# Minibinder variants against a Flavobacteriaceae PH domain-containing protein

Target sequence: MANYEKSLILVKEHLDNGENIKSSVYGSYEGKLMGNDTVYNGVFIATEKRVVFFAKKLFGYELESFHYKNISSIEKSKGMLGHTITIHSSGNKAKMKWIQKGDIVKFTQLVNSNIQNTNQNNNVTEELTTDIPSQIKKLSELKDLGILTDEEFLRKKTELLSKM

Starting binder sequence: SEEALEADMVDALMAAYRDPENFGSYMEVLVRSYNSMSPEQQEMFLRLLKKAYKKYLKKAAEEEAAKGNN

Structure prediction before any mutation:
């Protein structure tokens, strides 16, 4: 079994109930997990709520979580030995380089989408839904925060109600 | 650039030295990159790899000696 696939199986044991792996990449991580400049081969996985670095070691494992609400940005670049992903979280950098396995485009797009969705919902506790009443409630909260004017809110609310 | 690639090669060799359990994974990075290149790029790659290997030997020896000194 390849190290990439083995890591995906093993990391599932460390996820919460109902938490799913949505995308993943495999490479060499340069995190400062113990204050050392060390490199670990492992996976970045993207779930509904976080990016997780996971590497199985001879004795134990390395695991680090980056919840989307704490991620400022994710960057991707390509070098001659593969892709590099850099995650900026809580004033720190987490970097994986030499990525040659996994769908890097899907991974970065998914993480960016989740960061943006989380930032839009920072001031509310309600989960986003697909039904129209919940969308109207979200618009009302944006109006109360001053992000939408009363006129914009009424226009969008009317539009959503017409789709019910 | 050739300088950036050579530095990455040194880093990959040092990673294999520091993390021998994953030696094959670090070497796979180098091999897959080489195999994806044109013949002209492959010649350049091997030339740079020879230079990187010499730098790696010096760095690994220095790191091994530092372990002995605590």

All structures and binding changes described here are computed predictions, not measurements.

## The polar edges

Problem: Is predicted binding enhanced by the L5F+S25D variant?

Solution: Yes, it is enhanced. In binder helix 1, F5 rests against target M80 and L81, as leucine did. In helix 2, S25 hydrogen-bonds only to target N3, whereas D25 also reaches target Y26 and N41, probably because a carboxylate can accept several hydrogen bonds. Both swaps enter the running best.

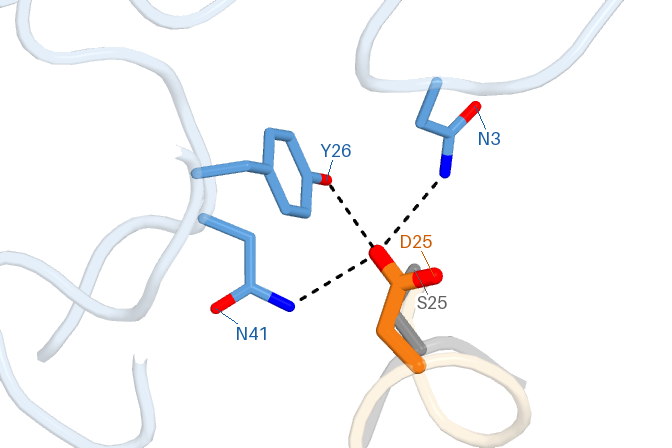
S25D beside target N3, Y26 and N41, with the old side chain gray, the new one orange and target residues blue. Each close-up shows one of several predicted models, with close polar atoms joined by dashes; the text goes by what most predictions agree on, which may be fewer bonds.

Problem: Would D11Q+M37Y be predicted to mature affinity?

Solution: No, predicted affinity stays flat. Q11 in helix 1 keeps its contact with target W98 and adds hydrogen bonds to target E30, K97 and the D37 backbone. Loop residue Y37 bonds to the backbone of target M80, which methionine only grazed. However, the binder's D8 and D25 lose bonds to target W98 and N41, respectively, perhaps cancelling the gains. Neither swap is kept.

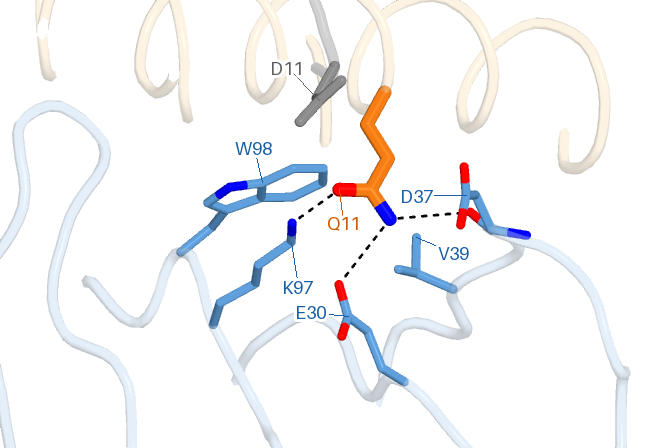
D11Q with target E30, D37, V39, K97 and W98.

Problem: Does D8S+D11E+L30E+S33G weaken predicted binding?

Solution: Yes, greatly, and no reliable complex emerges. In the running best, binder D8 and D11 touch target W98, L30 touches target L81, and S33 hydrogen-bonds to target Q100 and the M80 backbone. A charge beside L81 and a helix-loosening glycine are plausible but unproven causes.

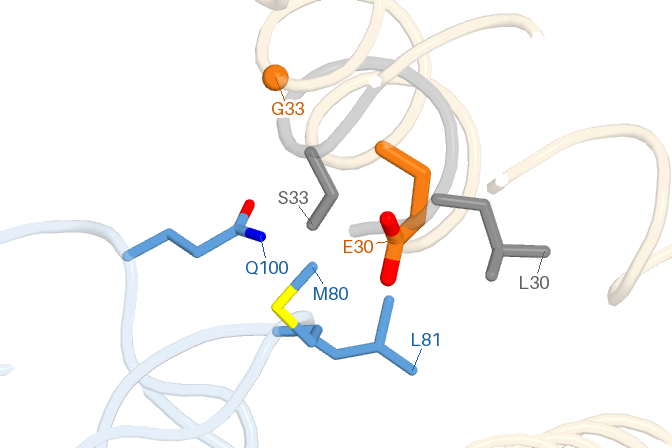
L30E and S33G laid onto the earlier design's pose, with target M80, L81 and Q100.

## Around target M80 and L81

Problem: Predict the outcome of M9L on complex formation.

Solution: Complex formation is predicted to be favoured. Methionine at this helix 1 position scarcely reaches target L81, while leucine sits against it. The branched, less flexible side chain probably fits this nonpolar spot more snugly. M9L joins the running best.

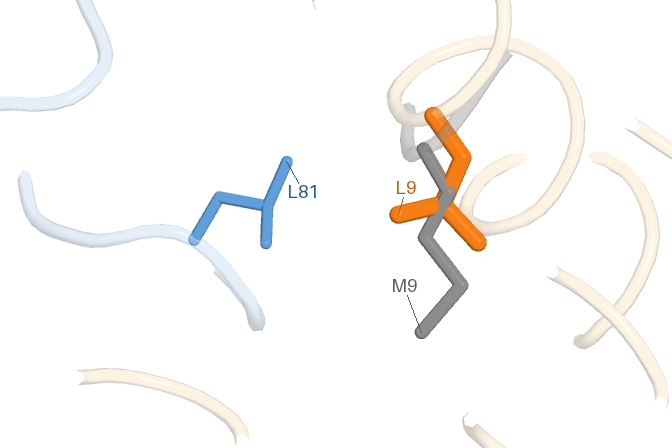
M9L beside target L81.

Problem: Does F5V+N22S+V29S+S33L enhance predicted binding?

Solution: No, it is sharply diminished, and the binder cannot be placed dependably. The swaps shrink the binder side chains lying against target M80 and L81 (F5), N41 (N22), and L81, W98 and Q100 (V29). They also remove the hydrogen-bonding hydroxyl of binder S33. The blame cannot be apportioned.

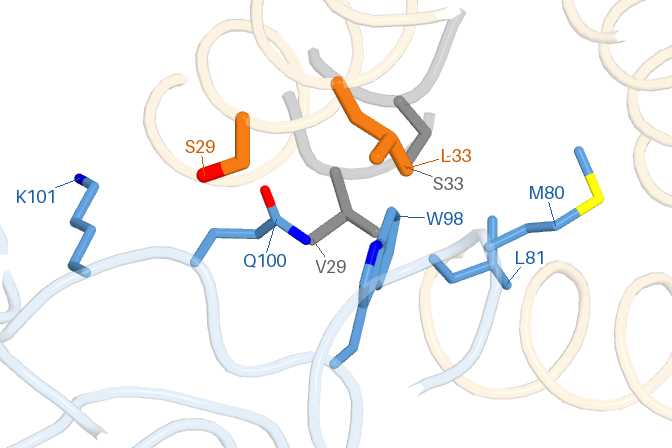
V29S and S33L with target M80, L81, W98, Q100 and K101.

Problem: Would L9R+N22Y+Y26F+F45D be expected to mature affinity?

Solution: No, it severely erodes predicted affinity and leaves the binding mode unresolved. Charges replace the binder's L9 and helix 3 residue F45, both near target L81, and may disturb the interface or the binder's own core. Binder positions 22 and 26 also give up the groups that bonded to target N3 and N41.

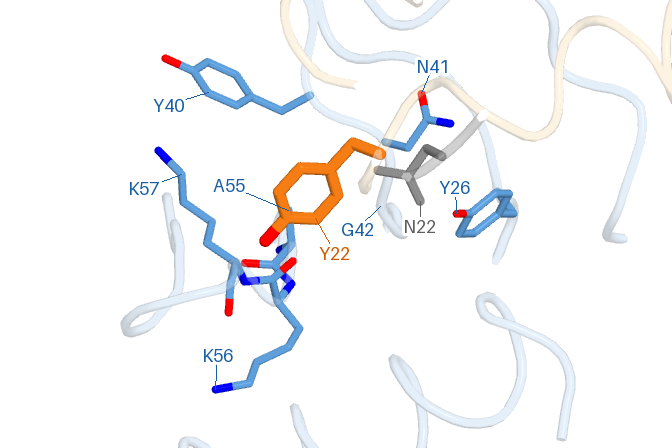
N22Y laid onto the earlier design's pose, with target Y26, Y40, N41, G42, A55, K56 and K57.

Problem: Does S33A weaken binding in the prediction?

Solution: Yes, it does. Alanine in helix 2 still touches target L81 but cannot make serine's hydrogen bonds to target Q100 and the M80 backbone. This lone swap suggests that the hydroxyl matters.

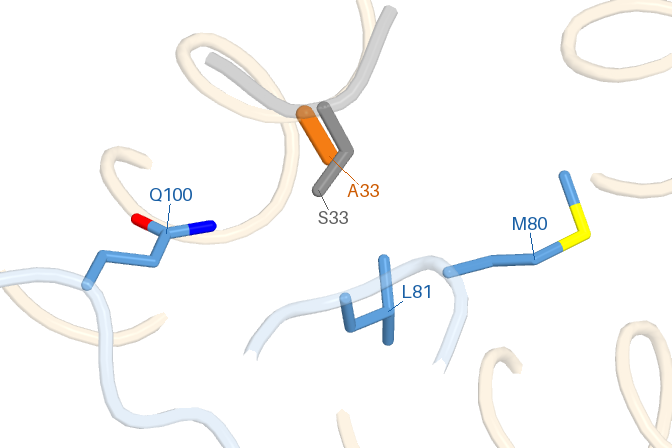
S33A with target M80, L81 and Q100.

Problem: How is L9F predicted to affect complex formation?

Solution: It is predicted to disfavour it. The ring reaches target M80 as well as L81, and binder F45 now meets both. Yet binder F5 loses target L81, and binder N22 no longer rests on target N41. The extra bulk seems to displace its neighbours, so L9 stays.

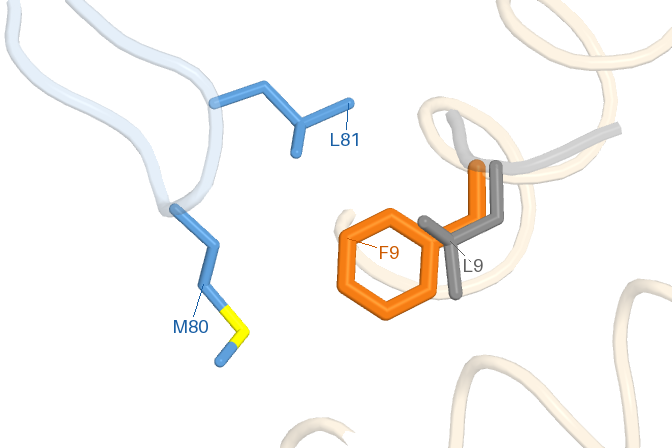
L9F with target M80 and L81.

## Helix 2 and the target's strands

Problem: Is predicted binding enhanced by R32Y?

Solution: No, it is diminished. Arginine in helix 2 donates a hydrogen bond to the backbone of target Q100, whereas tyrosine merely lies against that residue. A long, flexible donor apparently suits this spot better than a rigid ring.

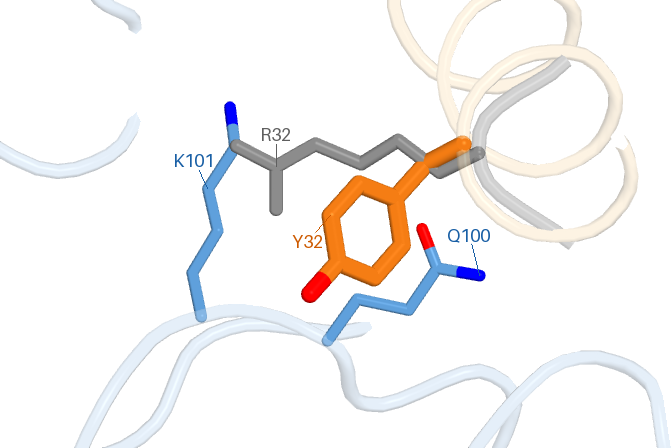
R32Y with target Q100 and K101.

Problem: Would F5Y+Y26K+E28D+L30P count as affinity-maturing in the prediction?

Solution: No, predicted affinity falls steeply, with no trustworthy pose. Proline at binder position 30 could break helix 2, and lysine puts a charge where the binder's Y26 met target V39, N41 and W98. The shorter D28 might miss target K101, while Y5 brings a hydroxyl near target M80 and L81. Any could contribute.

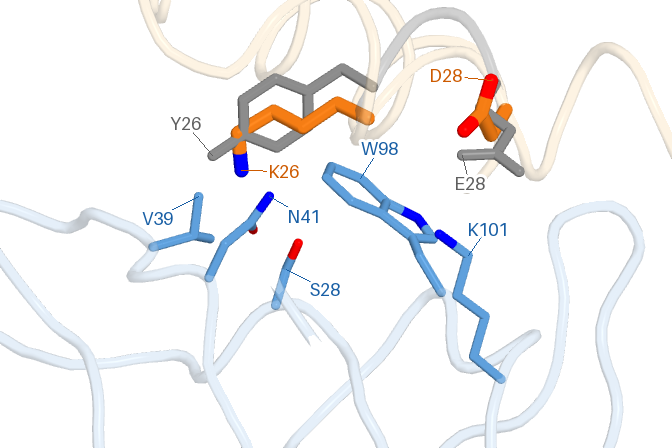
Y26K and E28D laid onto the earlier design's pose, with target S28, V39, N41, W98 and K101.

Problem: Does D8V+R18K+E28Y+S33V weaken predicted binding?

Solution: Yes, by a large margin. Binder V8 touches target M80 and L81 but lacks aspartate's bond to W98, and K18 loses a faint contact with target D37. Y28 trades the salt bridge to target K101 for contact with Q100, and V33 lacks serine's hydrogen bonds. Binder F5 and L9 also leave target L81. New bonds from binder R32 to the target backbone evidently do not compensate.

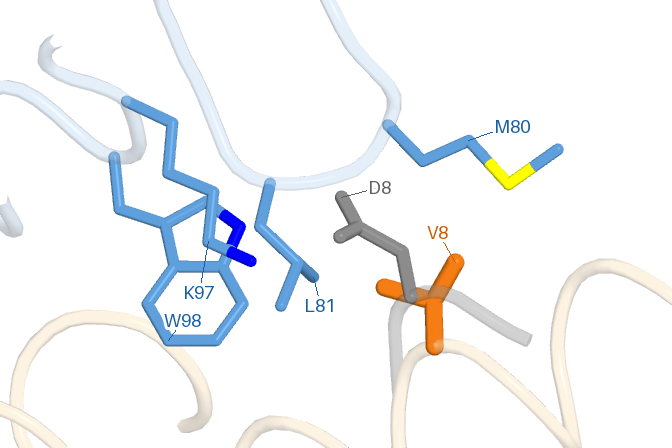
D8V with target M80, L81, K97 and W98.

Problem: Predict the outcome of D25S on complex formation.

Solution: Complex formation is predicted to be disfavoured. Restoring serine keeps the bond to target N3 but forfeits those to target Y26 and N41. The binder's own Y26 also loses its bond to N41. This reversal isolates D25 and supports its share in the first variant's gain.

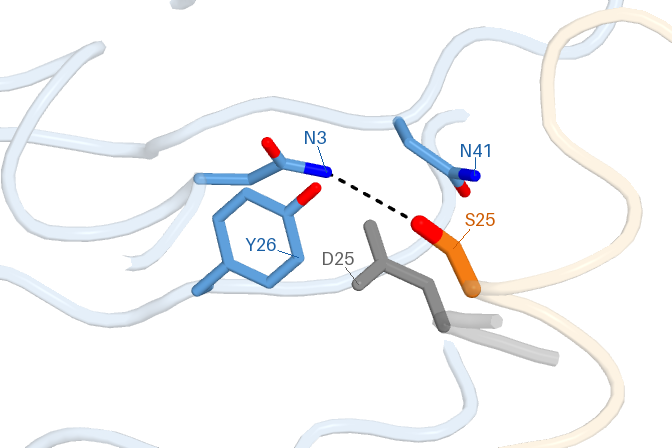
D25S with target N3, Y26 and N41.

Problem: Is predicted binding enhanced by D11E+S33A?

Solution: No, it is diminished. Binder E11 keeps the salt bridge to target K97 but approaches the like-charged target E30, and binder D8 loses hold of target W98. A33 again lacks serine's bonds. Since S33A alone also lowers predicted binding, the effect of D11E remains uncertain.

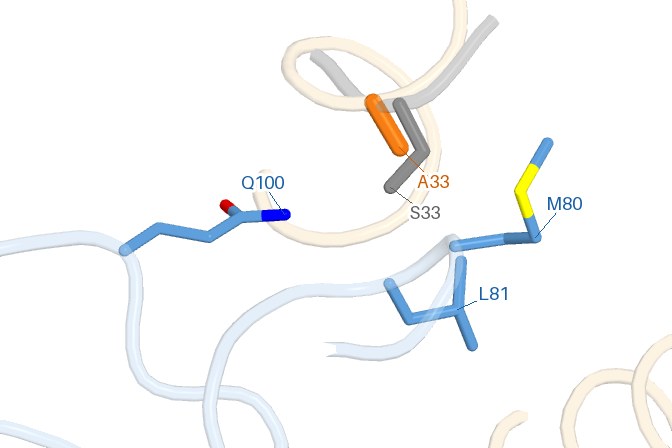
S33A with target M80, L81 and Q100.

## From the target's M80 loop to W98

Problem: Would M37A be expected to mature affinity?

Solution: No, predicted affinity stays flat. This binder loop residue loses its contact with target M80, while binder F45 settles against target L81. Position 37 appears tolerant, as the variant containing Y37 also suggests. The running best is unchanged.

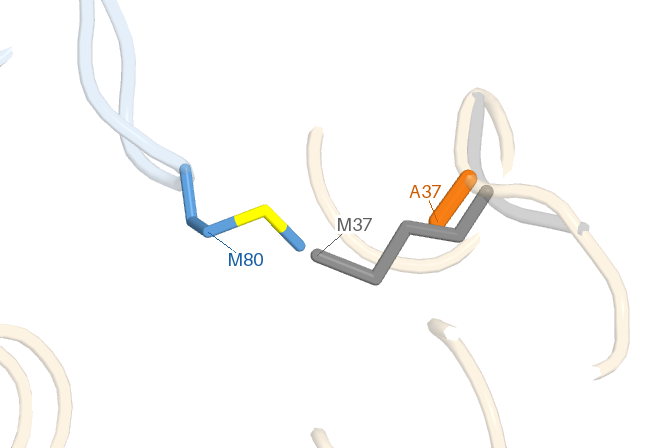
M37A beside target M80.

Problem: Does L30R weaken predicted binding?

Solution: Yes, drastically, leaving no credible docked arrangement. Leucine in helix 2 lies against target L81. A long, charged side chain probably fits poorly in these nonpolar surroundings or unsettles the binder's fold. The earlier variants containing E30 and P30 fit that reading.

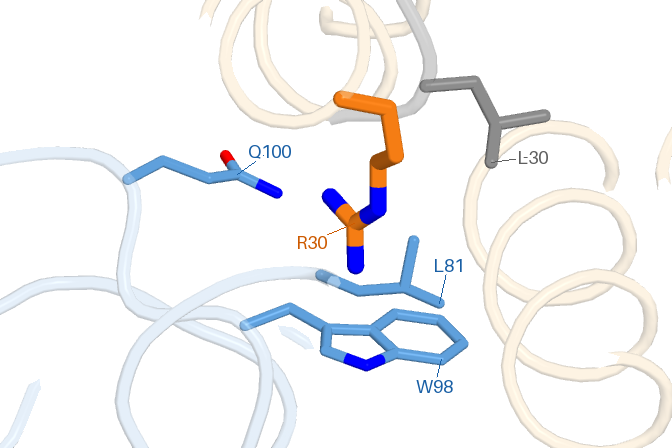
L30R with target L81, W98 and Q100.

Problem: What does D8G+L9V+E21V+S33A do to predicted complex formation?

Solution: It strongly disfavours it. Binder G8 only brushes target L81 and W98, losing the hydrogen bond to the latter, though V9 still meets L81. V21 drops a marginal contact with target L58, and A33 lacks serine's bonds. Salt bridges to target K97 and K101 also vanish. The drop exceeds that of S33A alone, implicating the other swaps as a group.

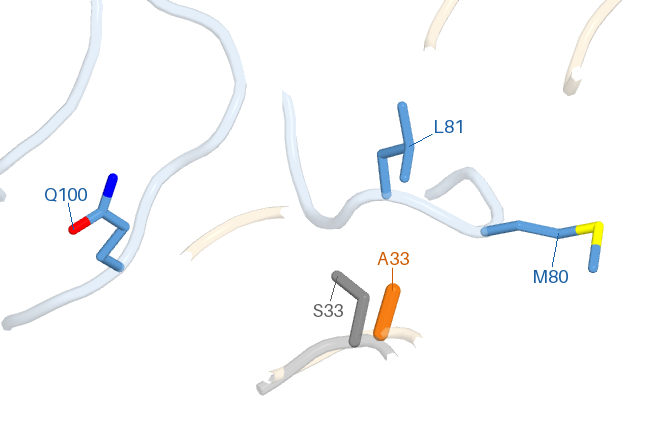
S33A with target M80, L81 and Q100.

Problem: Does A15V+E28I+R32H+F45L enhance predicted binding?

Solution: No, it is greatly diminished, and the binder's placement is uncertain. Valine may crowd target W98 where binder A15 sat. I28 cannot form the salt bridge to target K101, and H32 may fall short of the target's Q100 backbone. L45 shrinks a helix 3 residue that hardly met target L81. No single cause stands out.

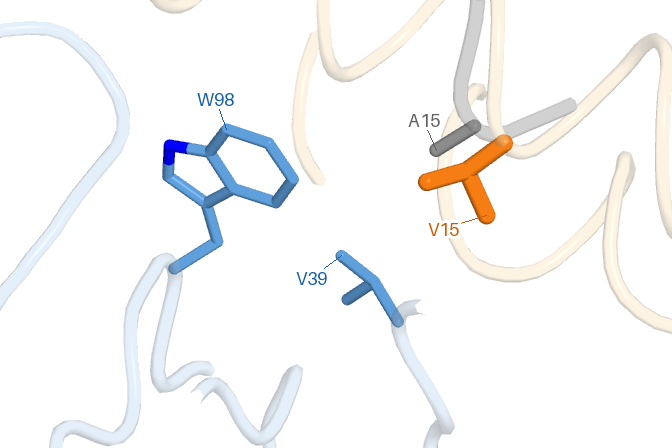
A15V with target V39 and W98.

Problem: Would A12L+Y26L+M44L+A60V be predicted to mature affinity?

Solution: Yes, it matures predicted affinity. Binder L12 offers target W98 a larger nonpolar side chain, and L26 keeps W98 while giving up target V39 and N41. In helix 3, L44 and V60 make no lasting target contact. Binder R18 now engages target D37, and D19 forms a salt bridge with target K57. The binder loses its D11 bridge to K97, its L30 contact with L81 and its S33 bond to the M80 backbone. A better fit around W98 is plausible, but no swap is isolated. All four are kept.

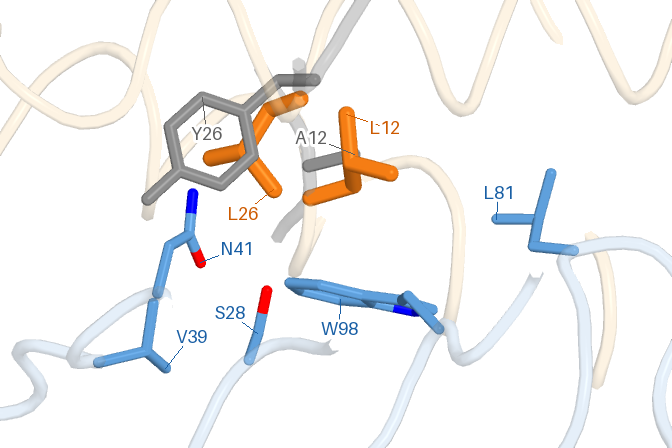
Y26L and A12L with target S28, V39, N41, L81 and W98.

## What this target wants

The best design overall carries L5F+M9L+A12L+S25D+Y26L+M44L+A60V and is predicted to bind far better than the start, through a confidently modelled interface.

Final binder sequence: SEEAFEADLVDLLMAAYRDPENFGDLMEVLVRSYNSMSPEQQELFLRLLKKAYKKYLKKVAEEEAAKGNN

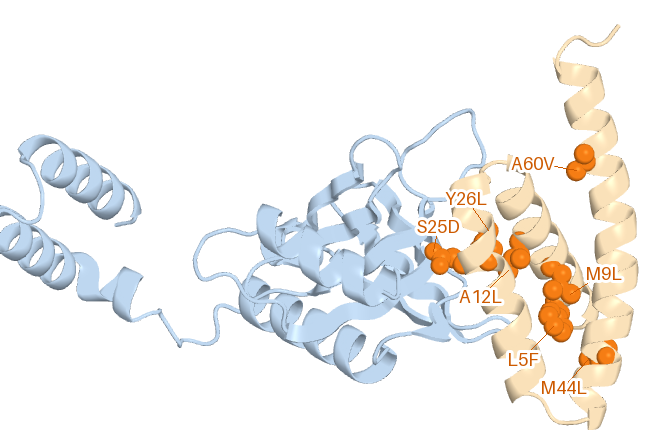
The final complex, with the target pale blue, the binder pale orange and side chains that differ from the start as orange spheres.

The predictions favour nonpolar cover for two target patches. Binder F5 and L9 cover the M80 and L81 patch, with leucine preferred to methionine or phenylalanine at position 9. Binder L12, A15, L26 and V29 surround target W98, to which binder D8 hydrogen-bonds.

Around these patches, the predictions favour well-placed polar groups. The best supported are aspartate at binder position 25, for target N3, Y26 and N41, and serine at 33, for target Q100. Arginine is preferred to tyrosine at 32, although its target contact is absent from the final complex. Binder R18, D19, E21 and E28 pair with opposite charges on target D37, K57 and K101, but none is tested alone.

Binder position 37 appears flexible in what it accepts. The predictions argue against a charge at binder position 30, an aromatic ring at 9, and removing the hydrogen-bonding groups at 25 and 33.